Scientist: The target is a reactive intermediate/imine deaminase from a Marinimicrobia bacterium: MKRPLSNKTNIPLGPYSQYICSDNYVFTSGQIGINPSSGKLINNNFDDQLLQILENISKLLEESGSSFNKIIKITIYLTDLSNFNELNSILSMFYENKDFDNLPARSTVQVSRLPKDALIEIDVVAKL

The starting nanobody is: QVQLVESGGGLVQPGGSLRLSCAASGFTSGIVPMAWFRQAPGKEREGVSWLNPLSGSATYVDSVKDRFTISRHNANNTVYLQMNMLKPEDTAIYYCAATDLRKRPRGNENFNYWGQGTQVTVSS

The predicted pose of the binder on its target:
Amino acid sequence: MKRPLSNKTNIPLGPYSQYICSDNYVFTSGQIGINPSSGKLINNNFDDQLLQILENISKLLEESGSSFNKIIKITIYLTDLSNFNELNSILSMFYENKDFDNLPARSTVQVSRLPKDALIEIDVVAKL
Amino acid sequence: QVQLVESGGGLVQPGGSLRLSCAASGFTSGIVPMAWFRQAPGKEREGVSWLNPLSGSATYVDSVKDRFTISRHNANNTVYLQMNMLKPEDTAIYYCAATDLRKRPRGNENFNYWGQGTQVTVSS
């Protein structure tokens, strides 16, 4: 099992690893839209929080020896499912329309509240 | 203000090479999806190459695979298209396209910024 050894990612915010490598897979912790410079949520805008999460996940995967296009499972927690279509529209900008082999399995659910009152939280499983 | 500036087009003989550049400035997002498109005379504009802004993976239309290479130089925020083994069929206006993800209309999946295009002509 492998833990982060780089300063390219956010410093841990609690008693958990940012990611763990096991066998040929990387499992990230849940990511919210934390600005790595300030350590606080980027802002209260859904799109901006989502974009920050994707950047943070991409950096964690790069550090681990994986990459965004190796994600096989994505789990998405929203506080308001009315953002579902916007979520899809942003995510589609990161996948070639005809590359169905790179689309991850996905769960998207609504929850009552997220840490730091974030609007969205995402974790992923990726191949090494 | 967002700007995309293409350069590097021109006239070349079959089998020759050209390197197109697209300098991007004024974007407010740290993640900028970027792509190359082309439009040949009398045809619809088609995608040529796309660079995944998070992974760095490249995708190409089949007709240019193994001849064209897309790349990005992060220090100057420039995307390149290296075009080798050029054929008369590659004659087109080549466009750089990009999206500022913080300025796009909600729900819009299209590129929202386009350069003016650069002409590539392949003929003897």
């Amino acid at each position: 099992m492998k833990r982060p050894l780089s300063n390219k990612t956010n410093i841990p915010l609690g008693p958990y690893s940012q990611y763990i490598c096991s066998d040929n897979y990387v499992f990230t912790s849940g990511q919210i839209g934390i600005n790595p410079s300030s350590g606080k949520l980027i802002n209260n805008n859904f799109d901006d929080q989502l974009l920050q999460i994707l950047e943070n996940i991409s950096k964690l995967l790069e550090e681990s020896g994986s990459s965004f296009n190796k994600i096989i499972k994505i789990t998405i927690y929203l506080t308001d499912l009315s953002n579902f279509n916007e979520l899809n529209s942003i995510l589609s900008m990161f996948y070639e329309n005809k590359d169905f082999d790179n689309l991850p399995a996905r769960s998207t659910v609504q929850v009552s509240r997220l840490p730091k009152d974030a609007l969205i939280e995402i974790d992923v499983v990726a191949k090494l | 203000q967002v700007q995309l500036v293409e350069s590097g087009g021109g006239l070349v003989q079959p089998g020759g090479s050209l390197r197109l550049s697209c300098a991007a400035s004024g974007f407010t997002s740290g993640i900028v999806p970027m792509a190359w498109f082309r439009q040949a005379p009398g045809k619809e504009r088609e995608g040529v190459s796309w660079l995944n802004p998070l992974s760095g993976s490249a995708t190409y239309v089949d007709s240019v695979k193994d001849r064209f290479t897309i790349s990005r130089h992060n220090a100057n925020n420039t995307v390149y298209l290296q075009m080798n083994m050029l054929k008369p069929e590659d004659t087109a206006i080549y466009y750089c396209a990009a999206t500022d993800l913080r300025k796009r209309p909600r729900g819009n999946e299209n590129f929202n910024y386009w350069g003016q295009g650069t002409q590539v002509t392949v003929s003897s």

Where do they meet?

Colleague: On a mostly helical face, where the target's hydrophobic Leu51, Ile90, Met93 and Phe94 lie between its acidic Asp47 and Glu86 and its Glu96–Asp99 loop. All structures and binding effects here are computed predictions, not measurements. Numbering is sequential along each chain, and edits always name nanobody residues.

Scientist: What does Ile31→Asp/Leu101→Phe/Gly107→Lys do?

Colleague: Ile31 in CDR1 touches target Phe94. In CDR3, Leu101 covers target Leu51, Met93 and Phe94, and Gly107's backbone hydrogen-bonds to target Glu86. Predicted binding is greatly reduced. No reliable pose emerges; charge and bulk may both suit the hydrophobic patch poorly.

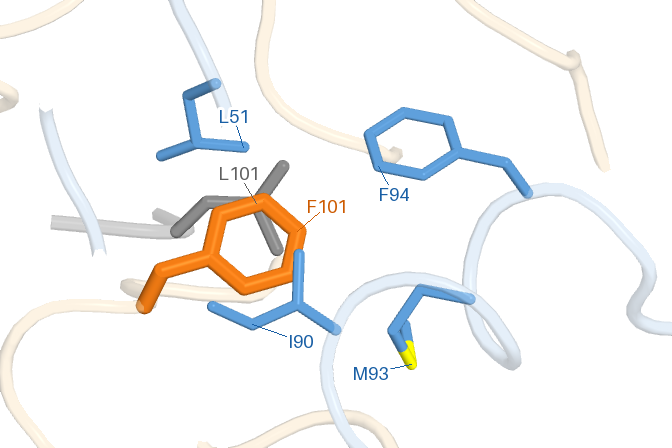
Leu101→Phe, old side chain gray and new orange, with target Leu51, Ile90, Met93 and Phe94 in blue. Only one of the repeated predictions is pictured each time, with dashes for its possible hydrogen bonds; the discussion ignores those that don't recur across predictions.

Scientist: And Leu54→Ile/Glu109→Pro/Phe111→Ser?

Colleague: CDR2's Leu54 nestles among the target's Leu54, Ser58, Phe68 and Phe94. In CDR3, Glu109 touches target Ser89, while Phe111 has no steady partner. This is a far poorer predicted binder. It cannot be placed confidently, leaving the cause open.

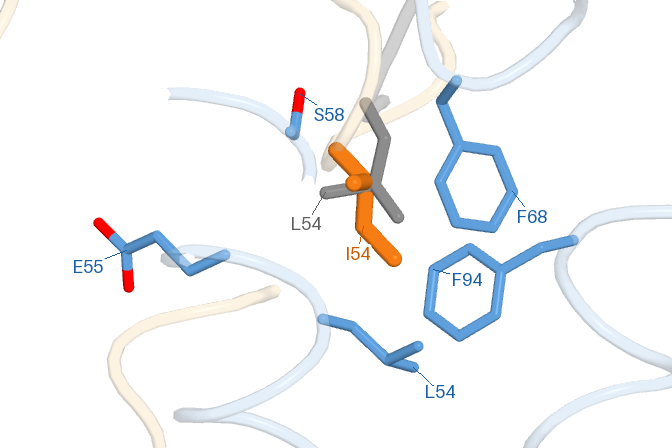
Leu54→Ile beside target Leu54, Ser58, Phe68 and Phe94.

Scientist: What about Pro33→Ile/Glu109→Arg?

Colleague: Pro33 in CDR1 rests on target Met93, and Glu109 on target Ser89. Predicted binding is essentially unchanged, so the start remains the working design. Ile33 keeps proline's contact, and Arg109 only grazes the target.

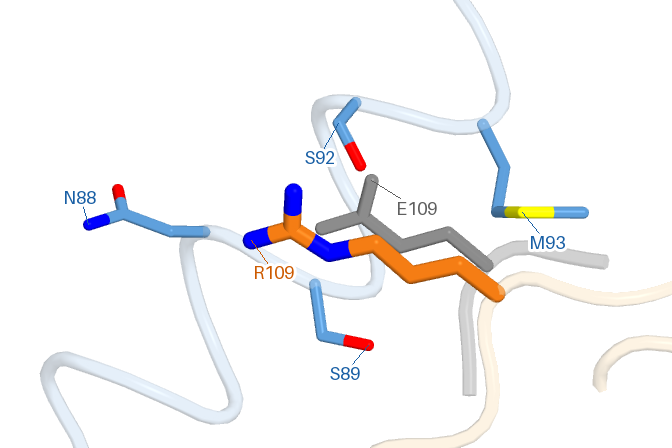
Glu109→Arg near target Asn88, Ser89, Ser92 and Met93.

Scientist: And Pro33→Ile/Glu109→Arg/Phe111→Pro?

Colleague: That repeats the pair and also replaces the unengaged Phe111. Predicted binding is improved, and this becomes the working design. Arg109 now hydrogen-bonds to target Ser92. Pro111 makes the difference in this background without a lasting contact, perhaps by restricting CDR3's shape.

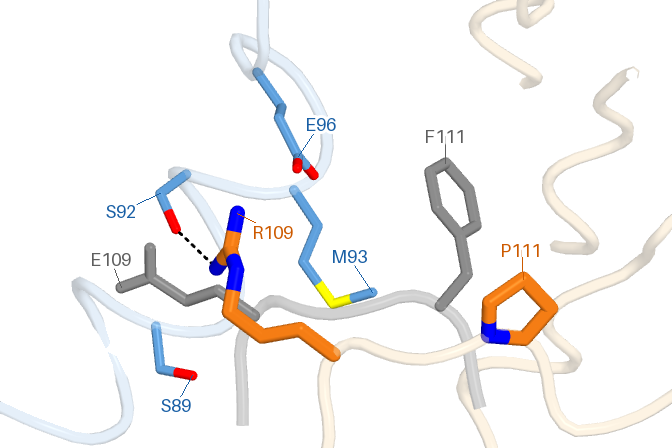
Glu109→Arg/Phe111→Pro with target Ser89, Ser92 and Met93.

Scientist: From there, Ser55→Trp/Arg102→Lys?

Colleague: Ser55 in CDR2 lies against target Phe68 and Asn69. Arg102 in CDR3 salt-bridges target Asp48 and contacts target Leu51 and Gln52. The modelled interaction gets much weaker, with no dependable pose. Tryptophan may be too large, or lysine may miss arginine's spread of hydrogen bonds.

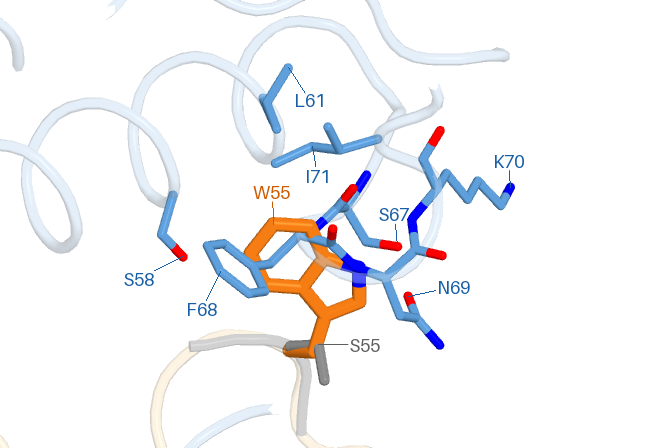
Ser55→Trp laid onto the earlier pose, near target Phe68 and Asn69.

Scientist: How does Asn52→Leu/Ser57→Arg fare?

Colleague: In CDR2, Asn52 hydrogen-bonds to the backbone of target Phe94, and Ser57 brushes target Asn69. The variant is a better predicted binder, and both edits carry forward. Leu52 lies against target Tyr95 and Glu96, while Arg57 meets target Asn69 and salt-bridges target Asp99. Either could help by engaging the target's loop.

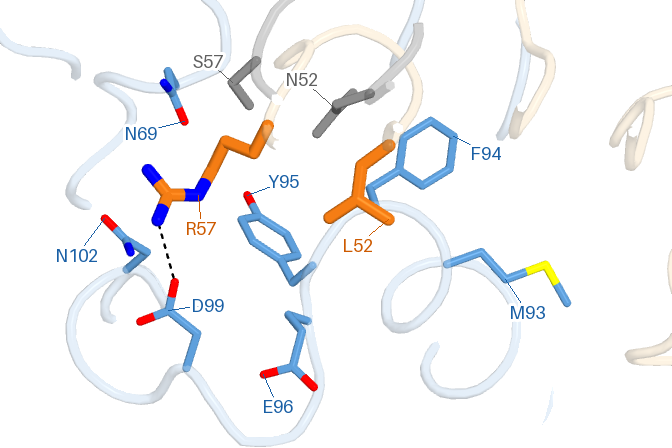
Asn52→Leu/Ser57→Arg with target Asn69, Tyr95, Glu96 and Asp99.

Scientist: What of Leu52→Val/Leu54→Arg/Arg106→Thr?

Colleague: Leu52 holds that loop, Leu54 sits by target Phe68 and Phe94, and CDR3's Arg106 pairs with target Asp47 and Glu86. Predicted binding is sharply reduced. The pose is uncertain, but burying a charge and removing salt bridges are plausible costs.

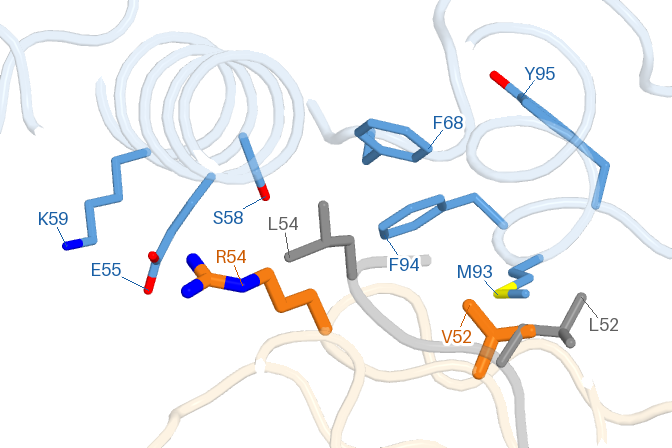
Leu52→Val/Leu54→Arg laid onto the earlier pose, near target Phe68, Phe94 and Tyr95.

Scientist: And Ser55→Ile/Arg57→Asn/Thr59→Tyr?

Colleague: Ser55 and Arg57 touch target Asn69, Arg57 also pairs with target Asp99, and CDR2's Thr59 meets target Glu96. The modelled interaction gets weaker. Ile55 reaches target Glu62, while Asn57 and Tyr59 hydrogen-bond to target Asn69 and Asp99, respectively. These gains may not repay packing lost by the nanobody's Ile31 and Leu52.

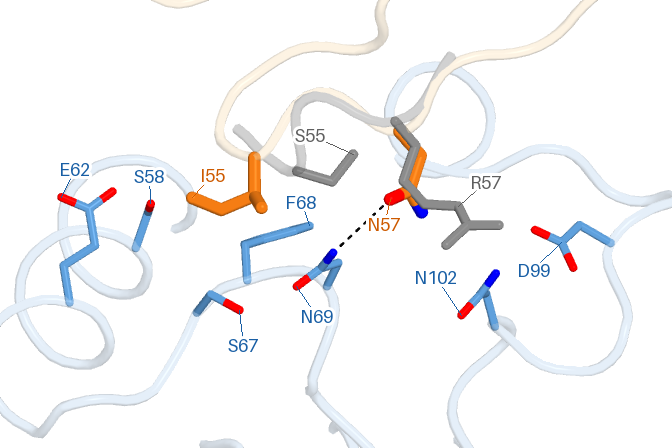
Ser55→Ile/Arg57→Asn with target Glu62, Asn69 and Asp99.

Scientist: What happens with Ile31→Tyr/Leu52→Ile/Arg106→Asn?

Colleague: Ile31 now touches target Leu51, Glu55 and Phe94; Leu52 and Arg106 hold the target's loop and acidic pair. This is a much poorer predicted binder. Tyr31 adds hydrogen bonds but leaves target Phe94, Ile52 moves off the loop, and Asn106 has only a backbone hydrogen bond with target Ser89. Both flanks probably loosen.

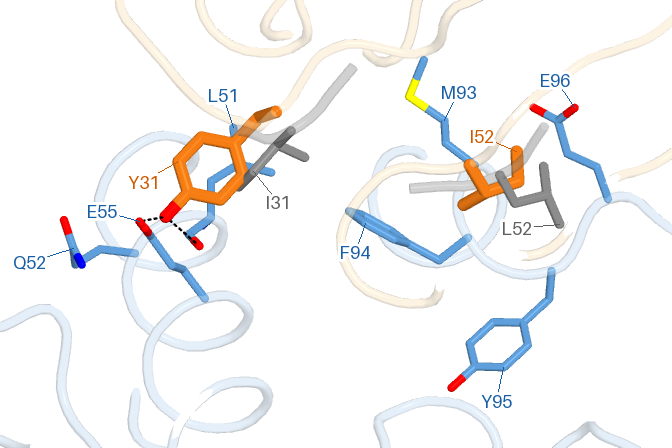
Ile31→Tyr/Leu52→Ile with target Leu51, Glu55 and Phe94.

Scientist: And Arg57→Ser/Leu101→Met/Asn110→Gln?

Colleague: Arg57 pairs with target Asp99, Leu101 covers the hydrophobic patch, and CDR3's Asn110 has no regular partner. The modelled interaction gets stronger, making this the working design. Ser57 hydrogen-bonds to target Lys98, Met101 adds target Ile90 to leucine's contacts, and Gln110 stays unengaged. Flexible methionine may fit the patch better, though no edit is isolated.

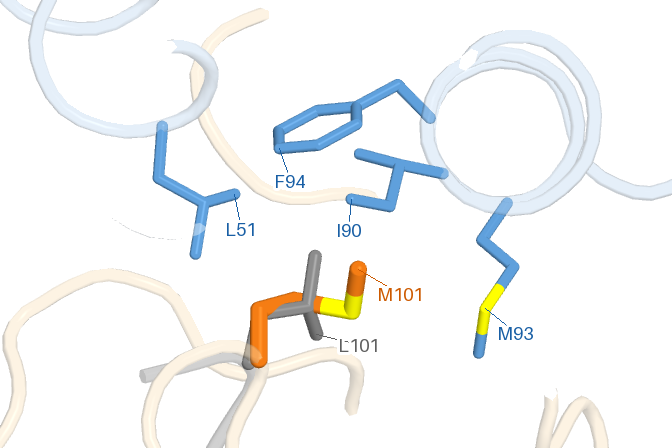
Leu101→Met with target Leu51, Ile90, Met93 and Phe94.

Scientist: What about Trp50→Glu/Thr59→Ser/Arg106→Asn?

Colleague: CDR2's Trp50 and Thr59 both contact target Glu96 and Asn97, and Arg106 engages target Asp47, Asn83 and Glu86. Predicted binding is greatly reduced. Ser59 still touches target Glu96, but Glu50 brings a like charge close to it, and Asn106 disengages. Repulsion and lost charge pairing probably contribute.

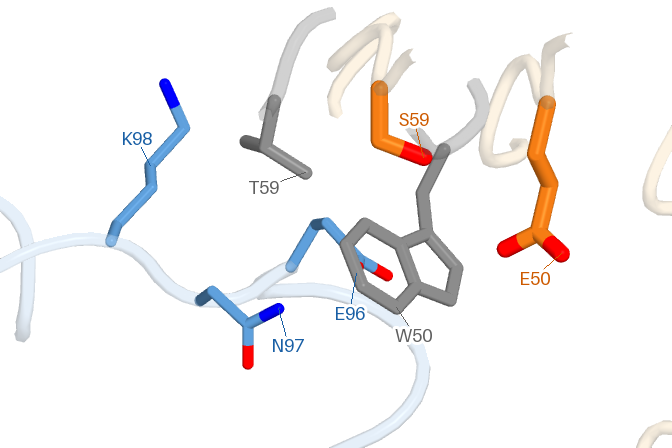
Trp50→Glu/Thr59→Ser with target Glu96, Asn97 and Lys98.

Scientist: How about Arg104→Leu/Arg106→Lys?

Colleague: Both CDR3 arginines contact target Asp47 and Glu86, and Arg104 also leans on target Met93. The result is a poorer predicted binder. Leu104 finds no stable contact, and Lys106 touches target Glu86 without a salt bridge. One lysine apparently cannot stand in for two arginines.

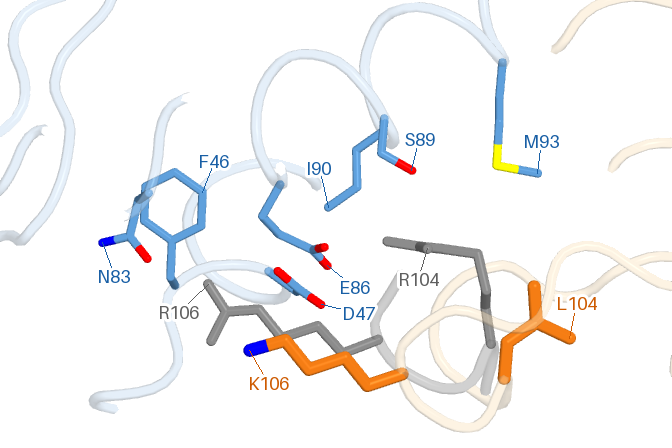
Arg104→Leu/Arg106→Lys with target Asp47, Glu86 and Met93.

Scientist: And Ile33→Pro/Met101→Leu/Pro111→Phe?

Colleague: These restore starting residues where Ile33 touches target Met93, Met101 spans the patch, and Pro111 lacks a partner. The modelled interaction gets far weaker. Pro33 and Phe111 touch target Met93, while Leu101 keeps only target Leu51 and Phe94. CDR2 also loses contacts, suggesting that central packing influences its seating.

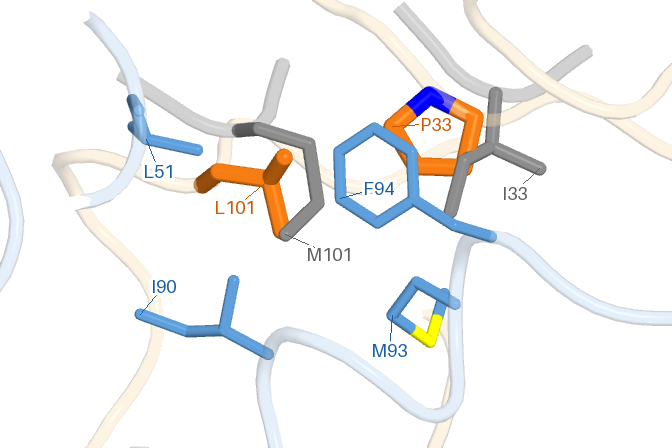
Ile33→Pro/Met101→Leu with target Leu51, Ile90, Met93 and Phe94.

Scientist: What does Leu52→Phe/Thr59→Ala do?

Colleague: Leu52 touches target Tyr95, Glu96 and Lys98, and Thr59 hydrogen-bonds to the backbone of target Glu96. Predicted binding is strongly reduced. Phe52 meets target Met93 and Glu96, Ala59 scarcely reaches the loop, and nanobody Ser57 and Tyr60 lose their hydrogen bonds to it. The ring's bulk or the missing hydroxyl could be responsible.

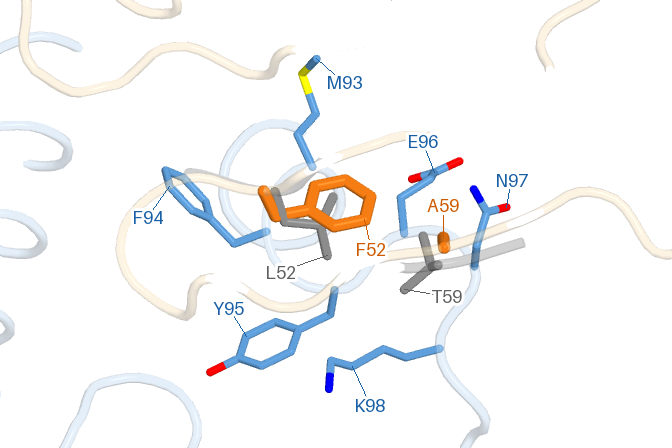
Leu52→Phe/Thr59→Ala with target Met93 through Lys98.

Scientist: And Leu52→Val/Arg104→Ile/Gly107→Asn?

Colleague: Leu52 holds the target's loop, Arg104 its acidic pair, and Gly107 its Glu86. The variant is a far poorer predicted binder. The pose shifts, with Val52 on target Phe94 and both Ile104 and Asn107 disengaged, probably because anchors on both flanks go together.

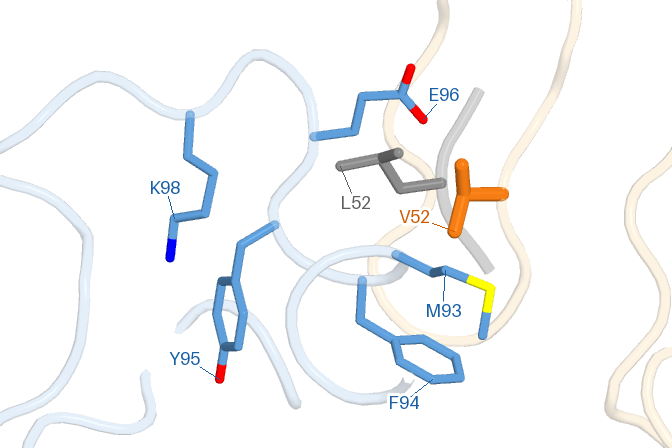
Leu52→Val with target Phe94, Tyr95, Glu96 and Lys98.

Scientist: What of Leu52→Trp/Pro53→Trp/Thr59→Asp?

Colleague: CDR2's Pro53 rests on target Phe94, while Leu52 and Thr59 line the target's loop. The modelled interaction gets much weaker. The nanobody moves: Trp52 meets target Asn97, Asp59 only skims it, and Trp53 has no steady contact. Adjacent tryptophans may not fit.

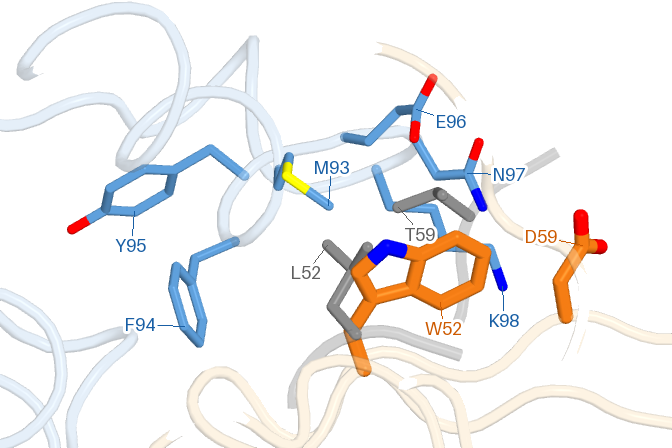
Leu52→Trp/Thr59→Asp with target Met93 through Lys98.

Scientist: How does Ser57→Glu/Met101→Phe/Arg104→Phe fare?

Colleague: Ser57 bonds to target Lys98, Met101 covers the patch, and Arg104 bridges the acidic pair. Predicted binding is greatly reduced. Glu57 salt-bridges target Lys98, but Phe101 misses target Ile90 and Phe104 disengages. The losses seem to outweigh one new charge pair.

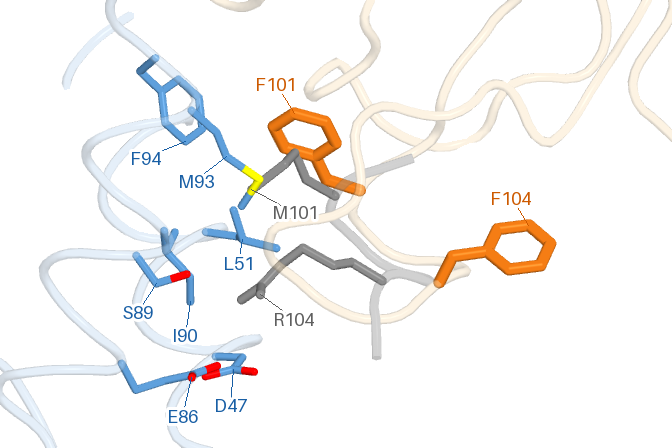
Met101→Phe/Arg104→Phe with target Asp47, Glu86, Ile90 and Phe94.

Scientist: And Ile33→Pro/Leu52→Asn/Met101→Leu?

Colleague: Ile33 and Met101 share target Met93, and Leu52 holds the target's loop. Reverting them gives a much poorer predicted binder. Pro33 merely grazes target Phe94, Asn52 returns to that residue's backbone, and Leu101 lacks the contact with target Ile90. Thinner hydrophobic packing is a likely reason.

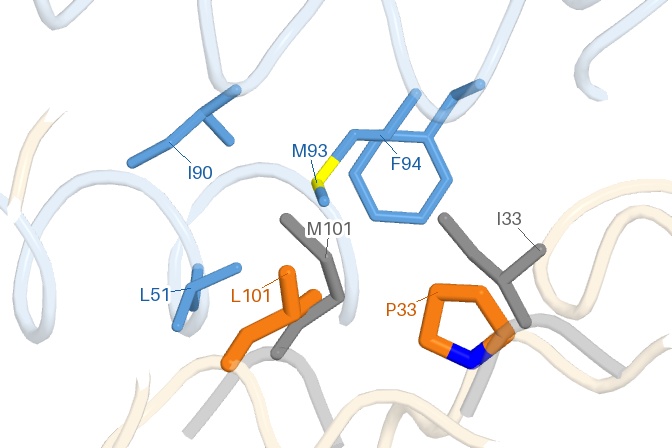
Ile33→Pro/Met101→Leu beside target Leu51, Ile90, Met93 and Phe94.

Scientist: Which design is best overall?

Colleague: The working design carrying Pro33→Ile/Asn52→Leu/Leu101→Met/Glu109→Arg/Asn110→Gln/Phe111→Pro, with position 57 back at serine. It is a far better predicted binder than the start, and its modelled interface is confident.

Its sequence is: QVQLVESGGGLVQPGGSLRLSCAASGFTSGIVIMAWFRQAPGKEREGVSWLLPLSGSATYVDSVKDRFTISRHNANNTVYLQMNMLKPEDTAIYYCAATDMRKRPRGNRQPNYWGQGTQVTVSS

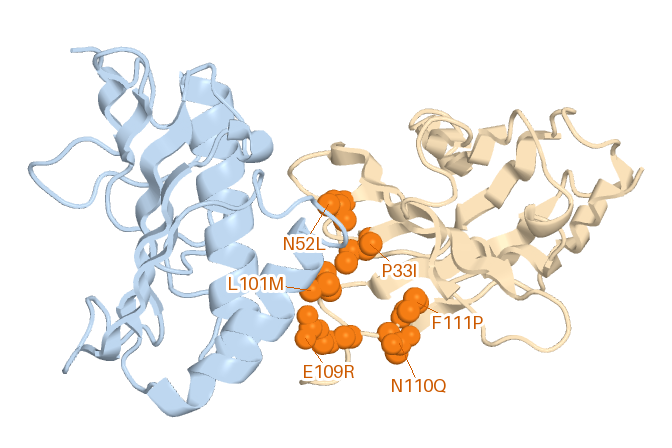
The whole final complex, target pale blue and nanobody pale orange, with side chains that differ from the start as orange spheres.

Scientist: So what does this target want from a binder?

Colleague: The predictions favor a nonaromatic, hydrophobic centre: nanobody Ile31, Ile33, Pro53, Leu54 and Met101 over the patch around target Met93 and Phe94. On one flank, they favor arginines at 104 and 106 facing target Asp47 and Glu86, with Gly107 supplying a backbone hydrogen bond. On the other, they favor nanobody Trp50 and Leu52 against the target's loop, with small hydrogen-bonding side chains at 57 and 59. Proline at 111 appears to help indirectly.

They disfavor variants that put charge at nanobody positions 31 or 54, an acid at 50 or aromatic bulk at 52, 53, 55 or 101, or that replace Arg104 or Arg106. Even valine or isoleucine at 52 appears only in poorer predicted binders. Each of those edits comes with others, so its individual cost remains an inference.